User: The target is a YmaF family protein from Eubacteriales.

Target sequence: MSRCEKERQFHVHEFLGSTRLAERGSDDVHNHRFAGVTGEAIRKGNSHVHKIKIKTDFFDHYHIIDVCTGPAIPVGEGRHIHFVYAVTRMADGHRHEFIVATLINSPIFEEERC

Starting binder: MRMSFEEFLKALSSLPDAEAEFFLLMYAFAQNELDEEEFRELARETMRRLKPRLRRSGNRRFFDLMKRFFGGDDDFFDEMFRELFG

Structure prediction before any mutation:
């Protein structure tokens, strides 16, 4: 097996984010932090997405985030990122909206030529 | 301070990896309507995460860019820059 074939492996992205506030206008207003690593690339049309399935931090409760990212966004030199605009699963009677961007893909494949 | 998504991507594309990831995280955090103290805490955590890579890169002008797009009139990013480069 050549090195070029290995360099076409799937890739992942790290992410770090915070949700927006929920329970606005109450004594229970809050948000949650989360971080992790995406699943491997999933082809979708002429691009790809990744799964994010994680638990937020715990503040009296936690939420599950179980979403796919948006499509790849090129950022030069063989690098790309993904954005997510989504909502957590319900917990404690509410949900949180969030926007997160993944970090740059790891590893970077487009510098491999065969 | 707000910038168009197109301006953001152009700026991001011109940066080395560590600086690009820092800029990217700050942009994404800013989209979540966080209060100022929470934004600053996330910025500090992001800097700690990327510190060895940012130091190795040596791109000192990067923090002027950060102040332009995300800073106010205080010295928050100046303190982060000083911590990073001494």
């Amino acid at each position: 097996m050549s090195r070029c074939e290995k360099e076409r492996q799937f890739h992942v992205h790290e992410f770090l984010g915070s949700t927006r506030l929920a329970e606005r206008g109450s004594d229970d207003v809050h948000n949650h932090r989360f971080a992790g690593v995406t699943g491997e690339a999933i082809r979708k049309g002429n691009s790809h997405v990744h799964k994010i399935k994680i638990k937020t931090d715990f503040f009296d409760h936690y939420h599950i985030i179980d979403v796919c990212t948006g499509p790849a966004i090129p950022v030069g030199e063989g690098r790309h990122i993904h954005f997510v605009y989504a909502v957590t699963r319900m917990a404690d009677g509410h949900r949180h909206e969030f926007i997160v961007a993944t970090l740059i893909n790891s590893p970077i494949f487009e510098e491999e030529r065969c | 301070m707000r910038m168009s998504f197109e301006e953001f991507l152009k700026a991001l594309s011109s940066l080395p990896d560590a600086e690009a990831e820092f800029f990217l995280l700050m942009y994404a955090f800013a989209q979540n309507e966080l209060d100022e103290e929470e934004f600053r805490e996330l910025a500090r955590e992001t800097m700690r995460r990327l510190k060895p890579r940012l130091r190795r890169s040596g791109n000192r002008r990067f923090f002027d860019l950060m102040k332009r797009f995300f800073g106010g009139d205080d010295d928050f990013f100046d303190e982060m820059f000083r911590e990073l480069f001494g």

Every structure and effect on binding discussed here is computed, not measured.

What happens to the binder with p.Pro16Val, p.Glu21Asp and p.Leu25Met?

Reply: Binder Pro16 grazes target Arg79, Leu25 rests on target Leu103, and Glu21 lies against target Leu103 and Ile104, hydrogen-bonding to the latter's backbone. The variant is predicted to be severely damaging. Val16 has no stable partner, while Met25 adds target Leu16. Asp21 keeps the hydrogen bond but loses the Ile104 packing, perhaps because it is shorter.

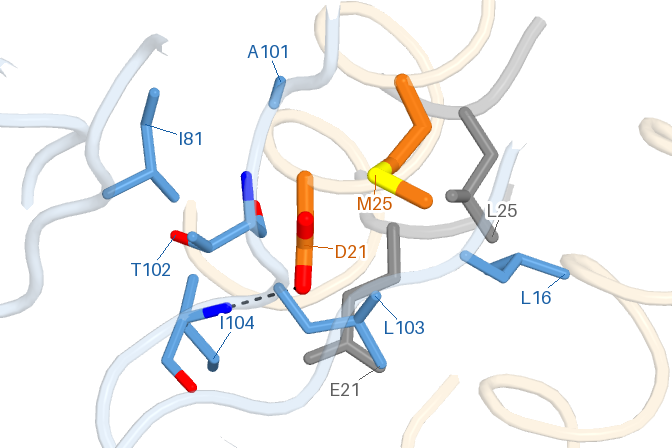
The edits p.Leu25Met and p.Glu21Asp near target Leu16, Leu103 and Ile104, with old side chains gray, new ones orange and target residues blue. These views use one predicted model apiece and draw its polar contacts as dashes; the text follows the consensus of the predictions, so the two can differ.

User: What about p.Gln31Leu with p.Leu42Met?

Reply: Binder Gln31, in helix 2, touches target Ile99 and bonds through its backbone to target Arg20. Leu42, in helix 3, meets target Arg33. This pair is predicted to be advantageous and enters the parent sequence. Leu31 keeps the same contacts, while Met42 adds target Gly17 and Ser18. Leucine may better suit nonpolar Ile99, and flexible methionine may fit along the strand, but their contributions cannot be separated.

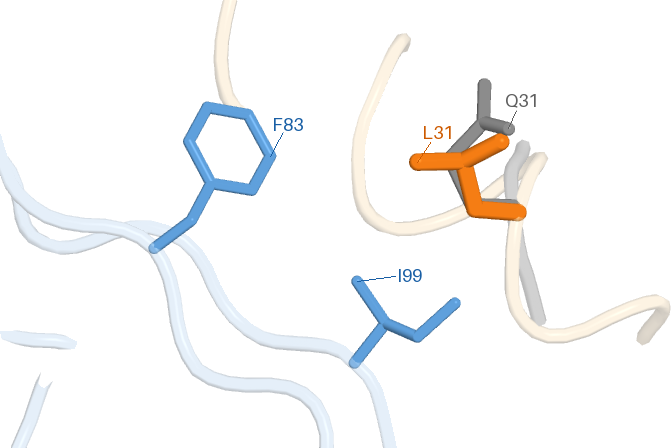
The edit p.Gln31Leu beside target Phe83 and Ile99.

User: And p.Glu21Leu, p.Leu25Arg and p.Leu31Val?

Reply: In the parent sequence, Glu21 bonds to target Ile104, Leu25 covers target Leu16 and Leu103, and Leu31 meets target Ile99 and Arg20. The combination is predicted to be highly damaging, and no reliable binding arrangement emerges. Removing a hydrogen-bond acceptor and placing a charge beside leucines could both contribute.

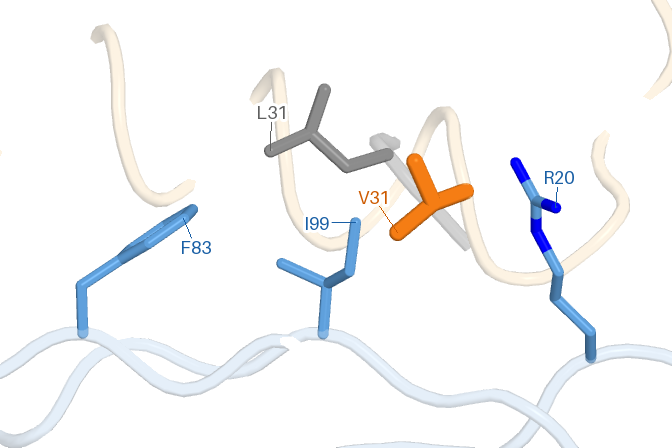
The edit p.Leu31Val with target Arg20, Phe83 and Ile99.

User: How do p.Leu9Glu, p.Leu12Phe and p.Glu21Val fare?

Reply: Leu9 and Leu12, in binder helix 1, rest on target Ile73 and Val75 respectively, while Glu21 holds target Ile104. These edits are predicted to be very damaging. The binder's placement becomes uncertain, possibly because glutamate suits a nonpolar patch poorly, phenylalanine crowds it, and valine's side chain cannot hydrogen-bond.

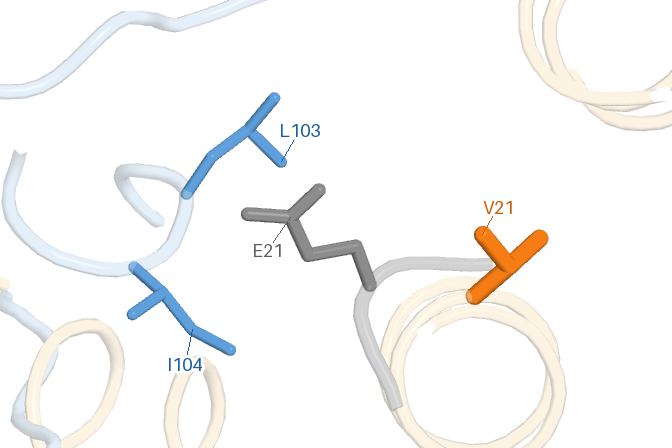
The edit p.Glu21Val, overlaid on the earlier pose, near target Leu103 and Ile104.

User: What of p.Leu9Phe, p.Asp17Glu and p.Glu21Lys?

Reply: Binder Leu9 touches target Ile73, Asp17 forms a salt bridge with target Arg79, and both Asp17 and Glu21 meet target Ile104. The result is predicted to be strongly damaging, with no dependable complex. Lysine cannot accept the hydrogen bond that Glu21 does, and the longer acid at 17 may fit less well.

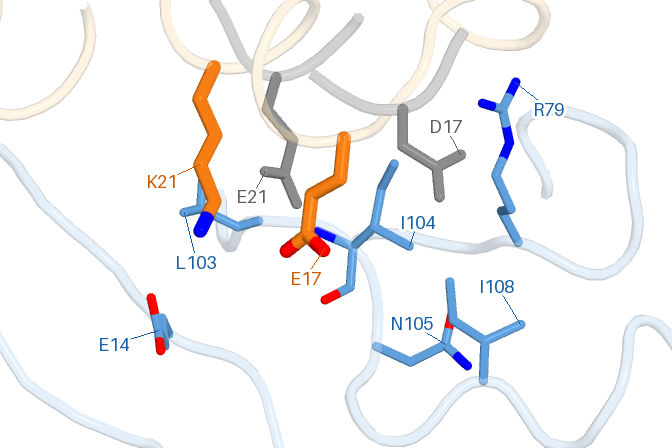
The edits p.Asp17Glu and p.Glu21Lys, overlaid on the earlier pose, near target Arg79, Leu103 and Ile104.

User: Suppose the edits are p.Phe29Gln and p.Met42His?

Reply: Binder Phe29 covers target Leu16 and Gly17, and Met42 spans target Gly17, Ser18 and Arg33. Replacing them is predicted to be damaging. Gln29 hydrogen-bonds to target Ser18, while His42 only brushes the surface. The new polar bonds seem not to repay the lost packing.

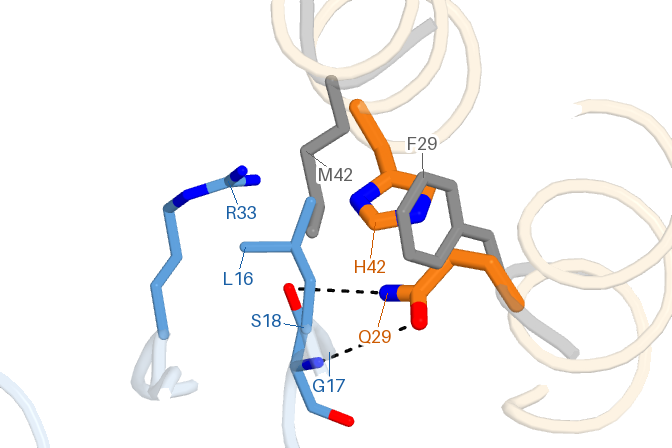
The edits p.Phe29Gln and p.Met42His with target Leu16, Gly17, Ser18 and Arg33.

User: What do p.Asn32Tyr and p.Glu41Trp do?

Reply: Binder Asn32 hydrogen-bonds to the backbone of target Ser18 and Ile99, and Glu41 pairs with target Arg33. Together the edits are predicted to be severely damaging. Tyr32 keeps the Ile99 bond but loses the one to Ser18, and Trp41 touches Arg33 without a salt bridge. Aromatic bulk may be a poor substitute for these polar links.

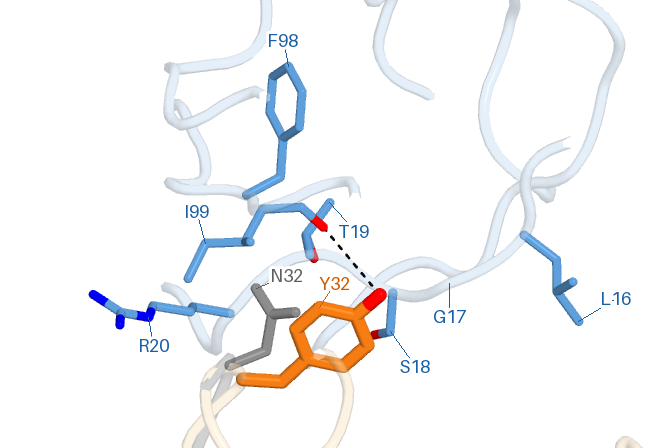
The edit p.Asn32Tyr near target Gly17, Ser18 and Ile99.

User: And p.Asp17Ile with p.Glu41Ser?

Reply: Binder Asp17 and Glu41 form salt bridges with target Arg79 and Arg33 respectively. This variant is predicted to be very damaging and has no trustworthy placement. Neither replacement is charged, so leaving those arginines less well paired is a plausible cause.

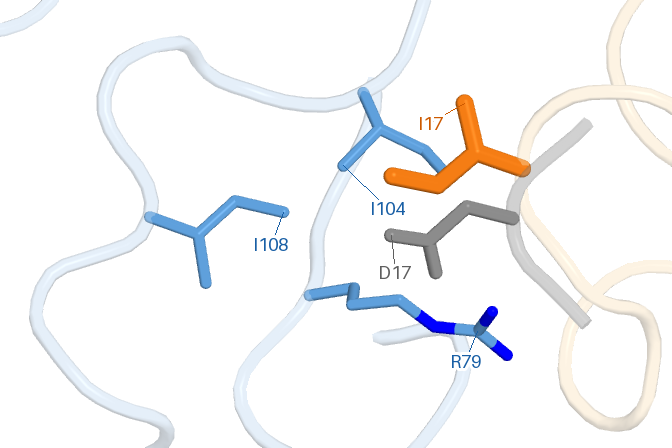
The edit p.Asp17Ile, overlaid on the earlier pose, near target Arg79, Ile104 and Ile108.

User: How about p.Phe8Tyr and p.Leu9Trp?

Reply: Binder Phe8 leans on target Phe83, and Leu9 on target Ile73. The pair is predicted to be highly damaging, leaving the binding geometry unresolved. An added hydroxyl and a much larger ring may be hard to accommodate against this hydrophobic surface.

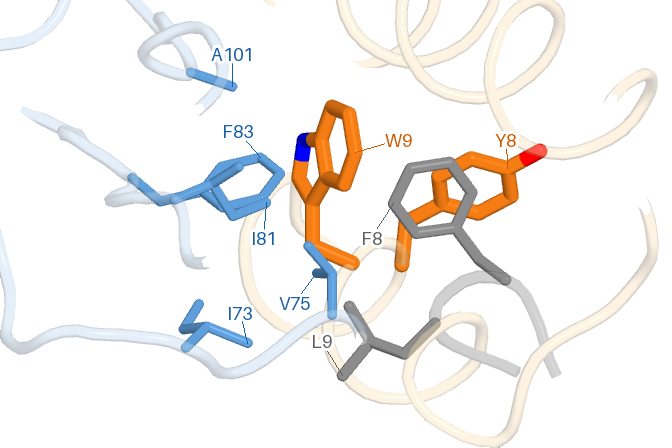
The edits p.Phe8Tyr and p.Leu9Trp, overlaid on the earlier pose, near target Ile73, Val75 and Phe83.

User: What follows from p.Leu15Tyr, p.Leu24Tyr and p.Leu31Tyr?

Reply: The backbone of binder Leu15 bonds to target Arg79, Leu24 nestles among target Ile81, Phe83 and Ala101, and Leu31 meets target Ile99. The tyrosines are predicted to be strongly damaging. No convincing complex forms, so crowding, perhaps around position 24, is only an inference.

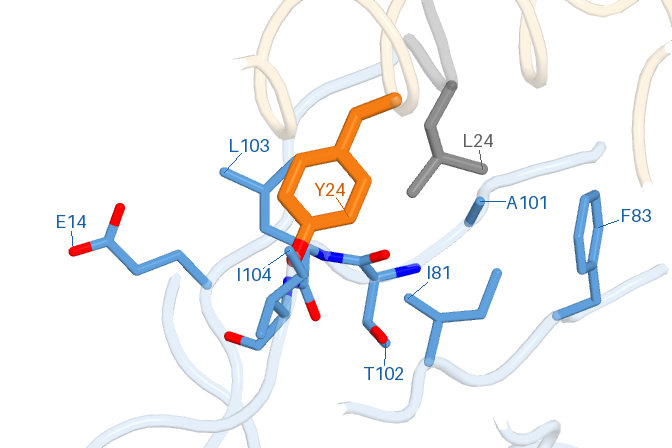
The edit p.Leu24Tyr, overlaid on the earlier pose, near target Ile81, Phe83 and Ala101.

User: And from p.Phe8Tyr, p.Ser13Asn and p.Asp17Val?

Reply: Binder Phe8 touches target Phe83, Ser13 bonds to the backbone of target Val75, and Asp17 pairs with target Arg79. This set is predicted to be severely damaging. Tyr8 makes no lasting contact, Asn13 drops the Val75 bond, and Val17 loses the salt bridge. These losses may add up to loosen this end of the interface.

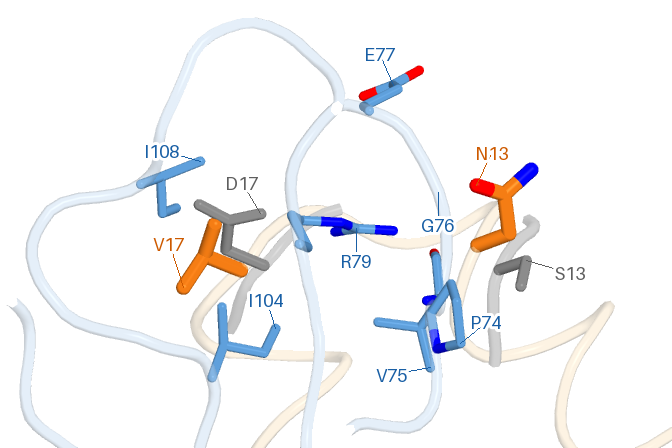
The edits p.Ser13Asn and p.Asp17Val near target Val75, Arg79 and Ile104.

User: What about p.Ser13Ala with p.Tyr27Gln?

Reply: Binder Ser13 contacts target Val75 and Arg79, while Tyr27 lies against target Phe83. The variant is predicted to be very damaging, with no well-defined docking. Losing the aromatic ring could matter, as could shrinking residue 13.

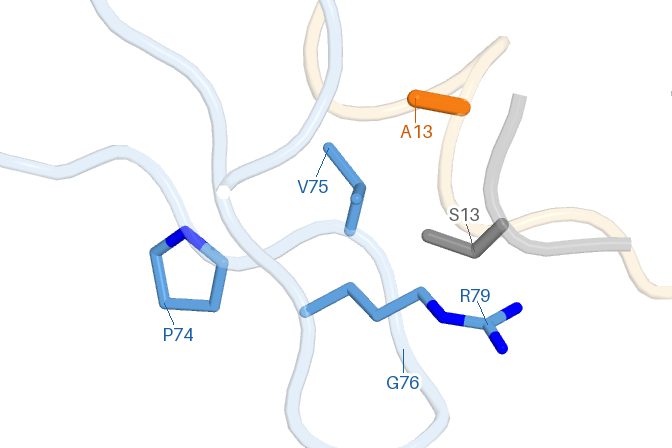
The edit p.Ser13Ala with target Pro74, Val75, Gly76 and Arg79.

User: How do p.Phe5Val and p.Glu21Ile compare?

Reply: Binder Phe5 also meets target Phe83, and Glu21 engages target Leu103 and Ile104. Changing both is predicted to be highly damaging, and the binder cannot be placed reliably. Valine may fall short of Phe83, while isoleucine lacks glutamate's hydrogen-bonding group.

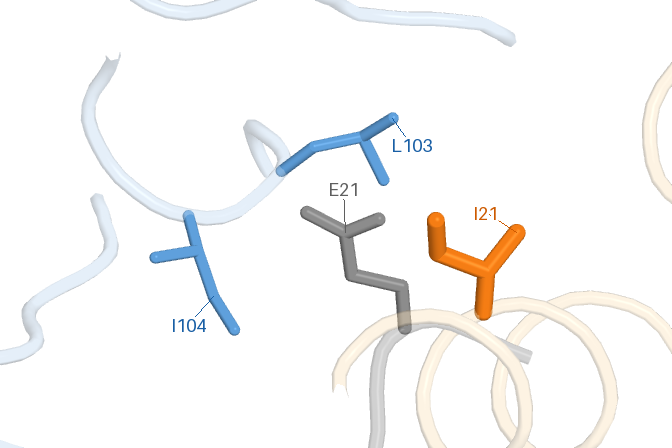
The edit p.Glu21Ile, overlaid on the earlier pose, beside target Leu103 and Ile104.

User: And p.Leu12Ile with p.Ala20Gly?

Reply: Binder Leu12 sits on target Val75, and Ala20 skims target Arg79. These edits are predicted to be strongly damaging. The binder shifts, Ile12 loses steady contact, and Gly20 grazes target Pro74 and Val75. Glycine and beta-branched isoleucine favor helices less than the residues they replace, which may explain the movement.

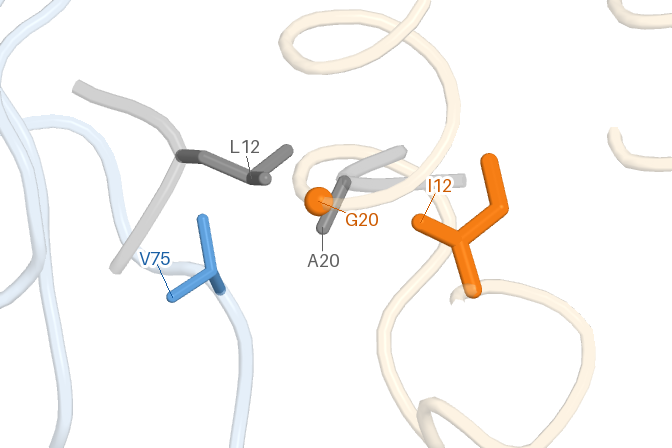
The edits p.Leu12Ile and p.Ala20Gly near target Val75, with the old binder overlaid on the new pose.

User: What happens with p.Leu9Phe, p.Leu34Glu and p.Glu38Asp?

Reply: Binder Leu9 meets target Ile73, the loop residue Leu34 touches target Ser18 and Asn31, and Glu38 bonds to target Asn31 and Arg33. The combination is predicted to be severely damaging. Phe9 moves to target Val75, Glu34 pairs with target Arg24, and Asp38 disengages, probably for lack of reach. The new salt bridge apparently cannot compensate.

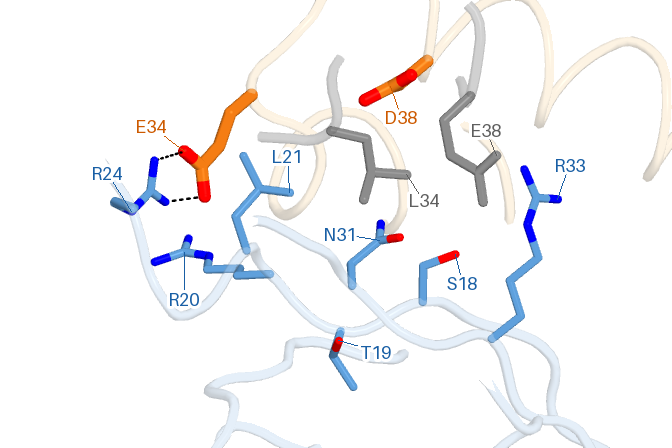
The edits p.Leu34Glu and p.Glu38Asp near target Ser18, Arg24, Asn31 and Arg33.

User: What if p.Leu12Ile accompanies p.Asn32Tyr?

Reply: Binder Leu12 touches target Val75, and Asn32 links the backbone of target Ser18 and Ile99. This pairing is predicted to be very damaging. Ile12 retains Val75, and Tyr32 gains target Phe98 but again loses the Ser18 bond. That repeated loss suggests compact asparagine is better shaped to bridge the strands.

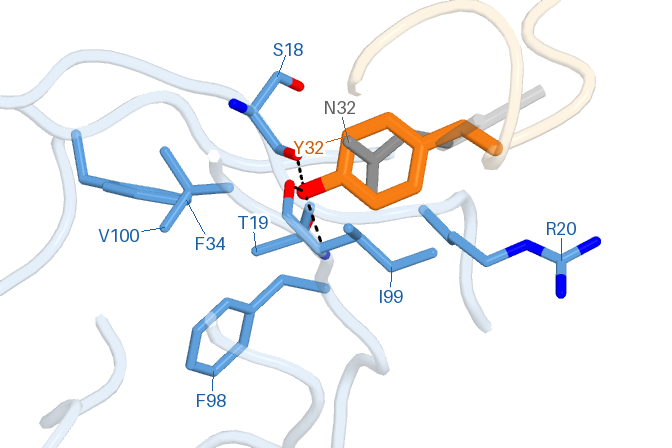
The edit p.Asn32Tyr near target Ser18, Phe98 and Ile99.

User: How about p.Ser13Arg, p.Leu25Ala and p.Glu45Asp?

Reply: Binder Ser13 bonds to target Val75 and Arg79, Leu25 covers target Leu16 and Leu103, and Glu45 pairs with target Arg33. The variant is predicted to be advantageous and becomes the parent sequence. Arg13 keeps the Val75 packing and Arg79 bond but loses the Val75 hydrogen bond, which therefore seems dispensable. Asp45 preserves the salt bridge. Ala25 makes no steady contact, yet binder Ala28 gains target Val100 and Ala101. A smaller residue 25 may let helix 2 settle closer, though no edit can be credited alone.

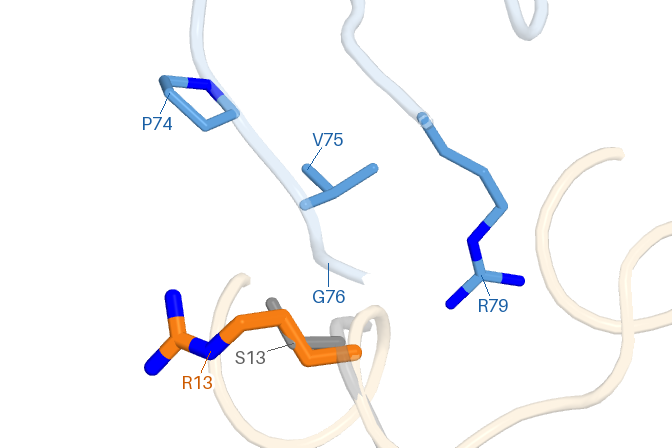
The edit p.Ser13Arg with target Pro74, Val75, Gly76 and Arg79.

User: And p.Leu12Ile with p.Ala28Thr?

Reply: Binder Leu12 rests on target Val75, and Ala28 on target Val100 and Ala101. The pair is predicted to be damaging. Those contacts persist, Ile12 adds a backbone bond to target Arg79, and Thr28 adds target Phe83, so the contacts do not explain the result.

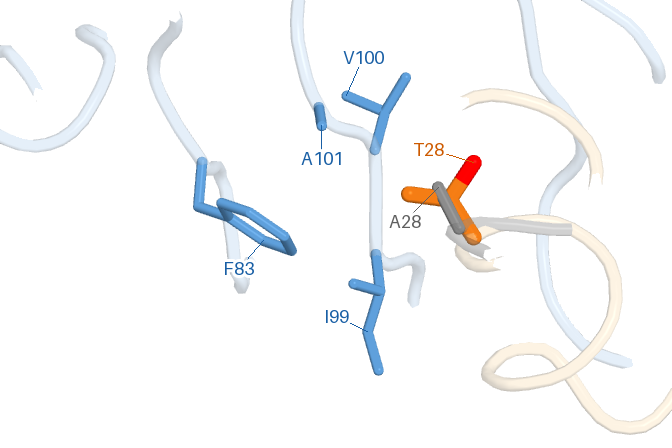
The edit p.Ala28Thr near target Phe83, Val100 and Ala101.

User: Which design is best overall?

Reply: The one carrying p.Gln31Leu and p.Leu42Met plus p.Ser13Arg, p.Leu25Ala and p.Glu45Asp. Relative to the start, these are together predicted to be highly advantageous.

Its sequence: MRMSFEEFLKALRSLPDAEAEFFLAMYAFALNELDEEEFREMARDTMRRLKPRLRRSGNRRFFDLMKRFFGGDDDFFDEMFRELFG

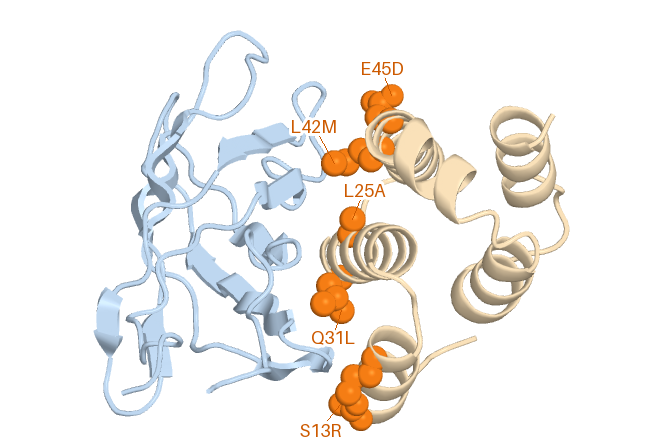
The final complex, with the target pale blue, the binder pale orange and side chains that differ from the start as orange spheres.

User: What does this target want from a binder?

Reply: The predictions favor closely fitted hydrophobic packing with precise polar anchors, though every variant combines edits, so individual preferences are inferred. Binder positions 5, 8 and 27 supply aromatic rings around target Phe83. Leucines at 9, 12, 24 and 31 cover target Ile73, Val75, Ile81 and Ile99 respectively, while binder Phe29 and Met42 lie along target Leu16 to Ser18. Alanines at 25 and 28 appear to suit the middle of helix 2, and arginine fits at 13.

The favored polar anchors are binder Asp17 against target Arg79, Glu21 on the backbone of target Ile104, Asn32 between target Ser18 and Ile99, and acids at 38, 41 and 45 around target Arg33. The predictions argue against replacing Asp17, Glu21 or Glu38 even with the other acid, swapping interface leucines or Asn32 for aromatics, and putting charged or polar side chains on the hydrophobic patches.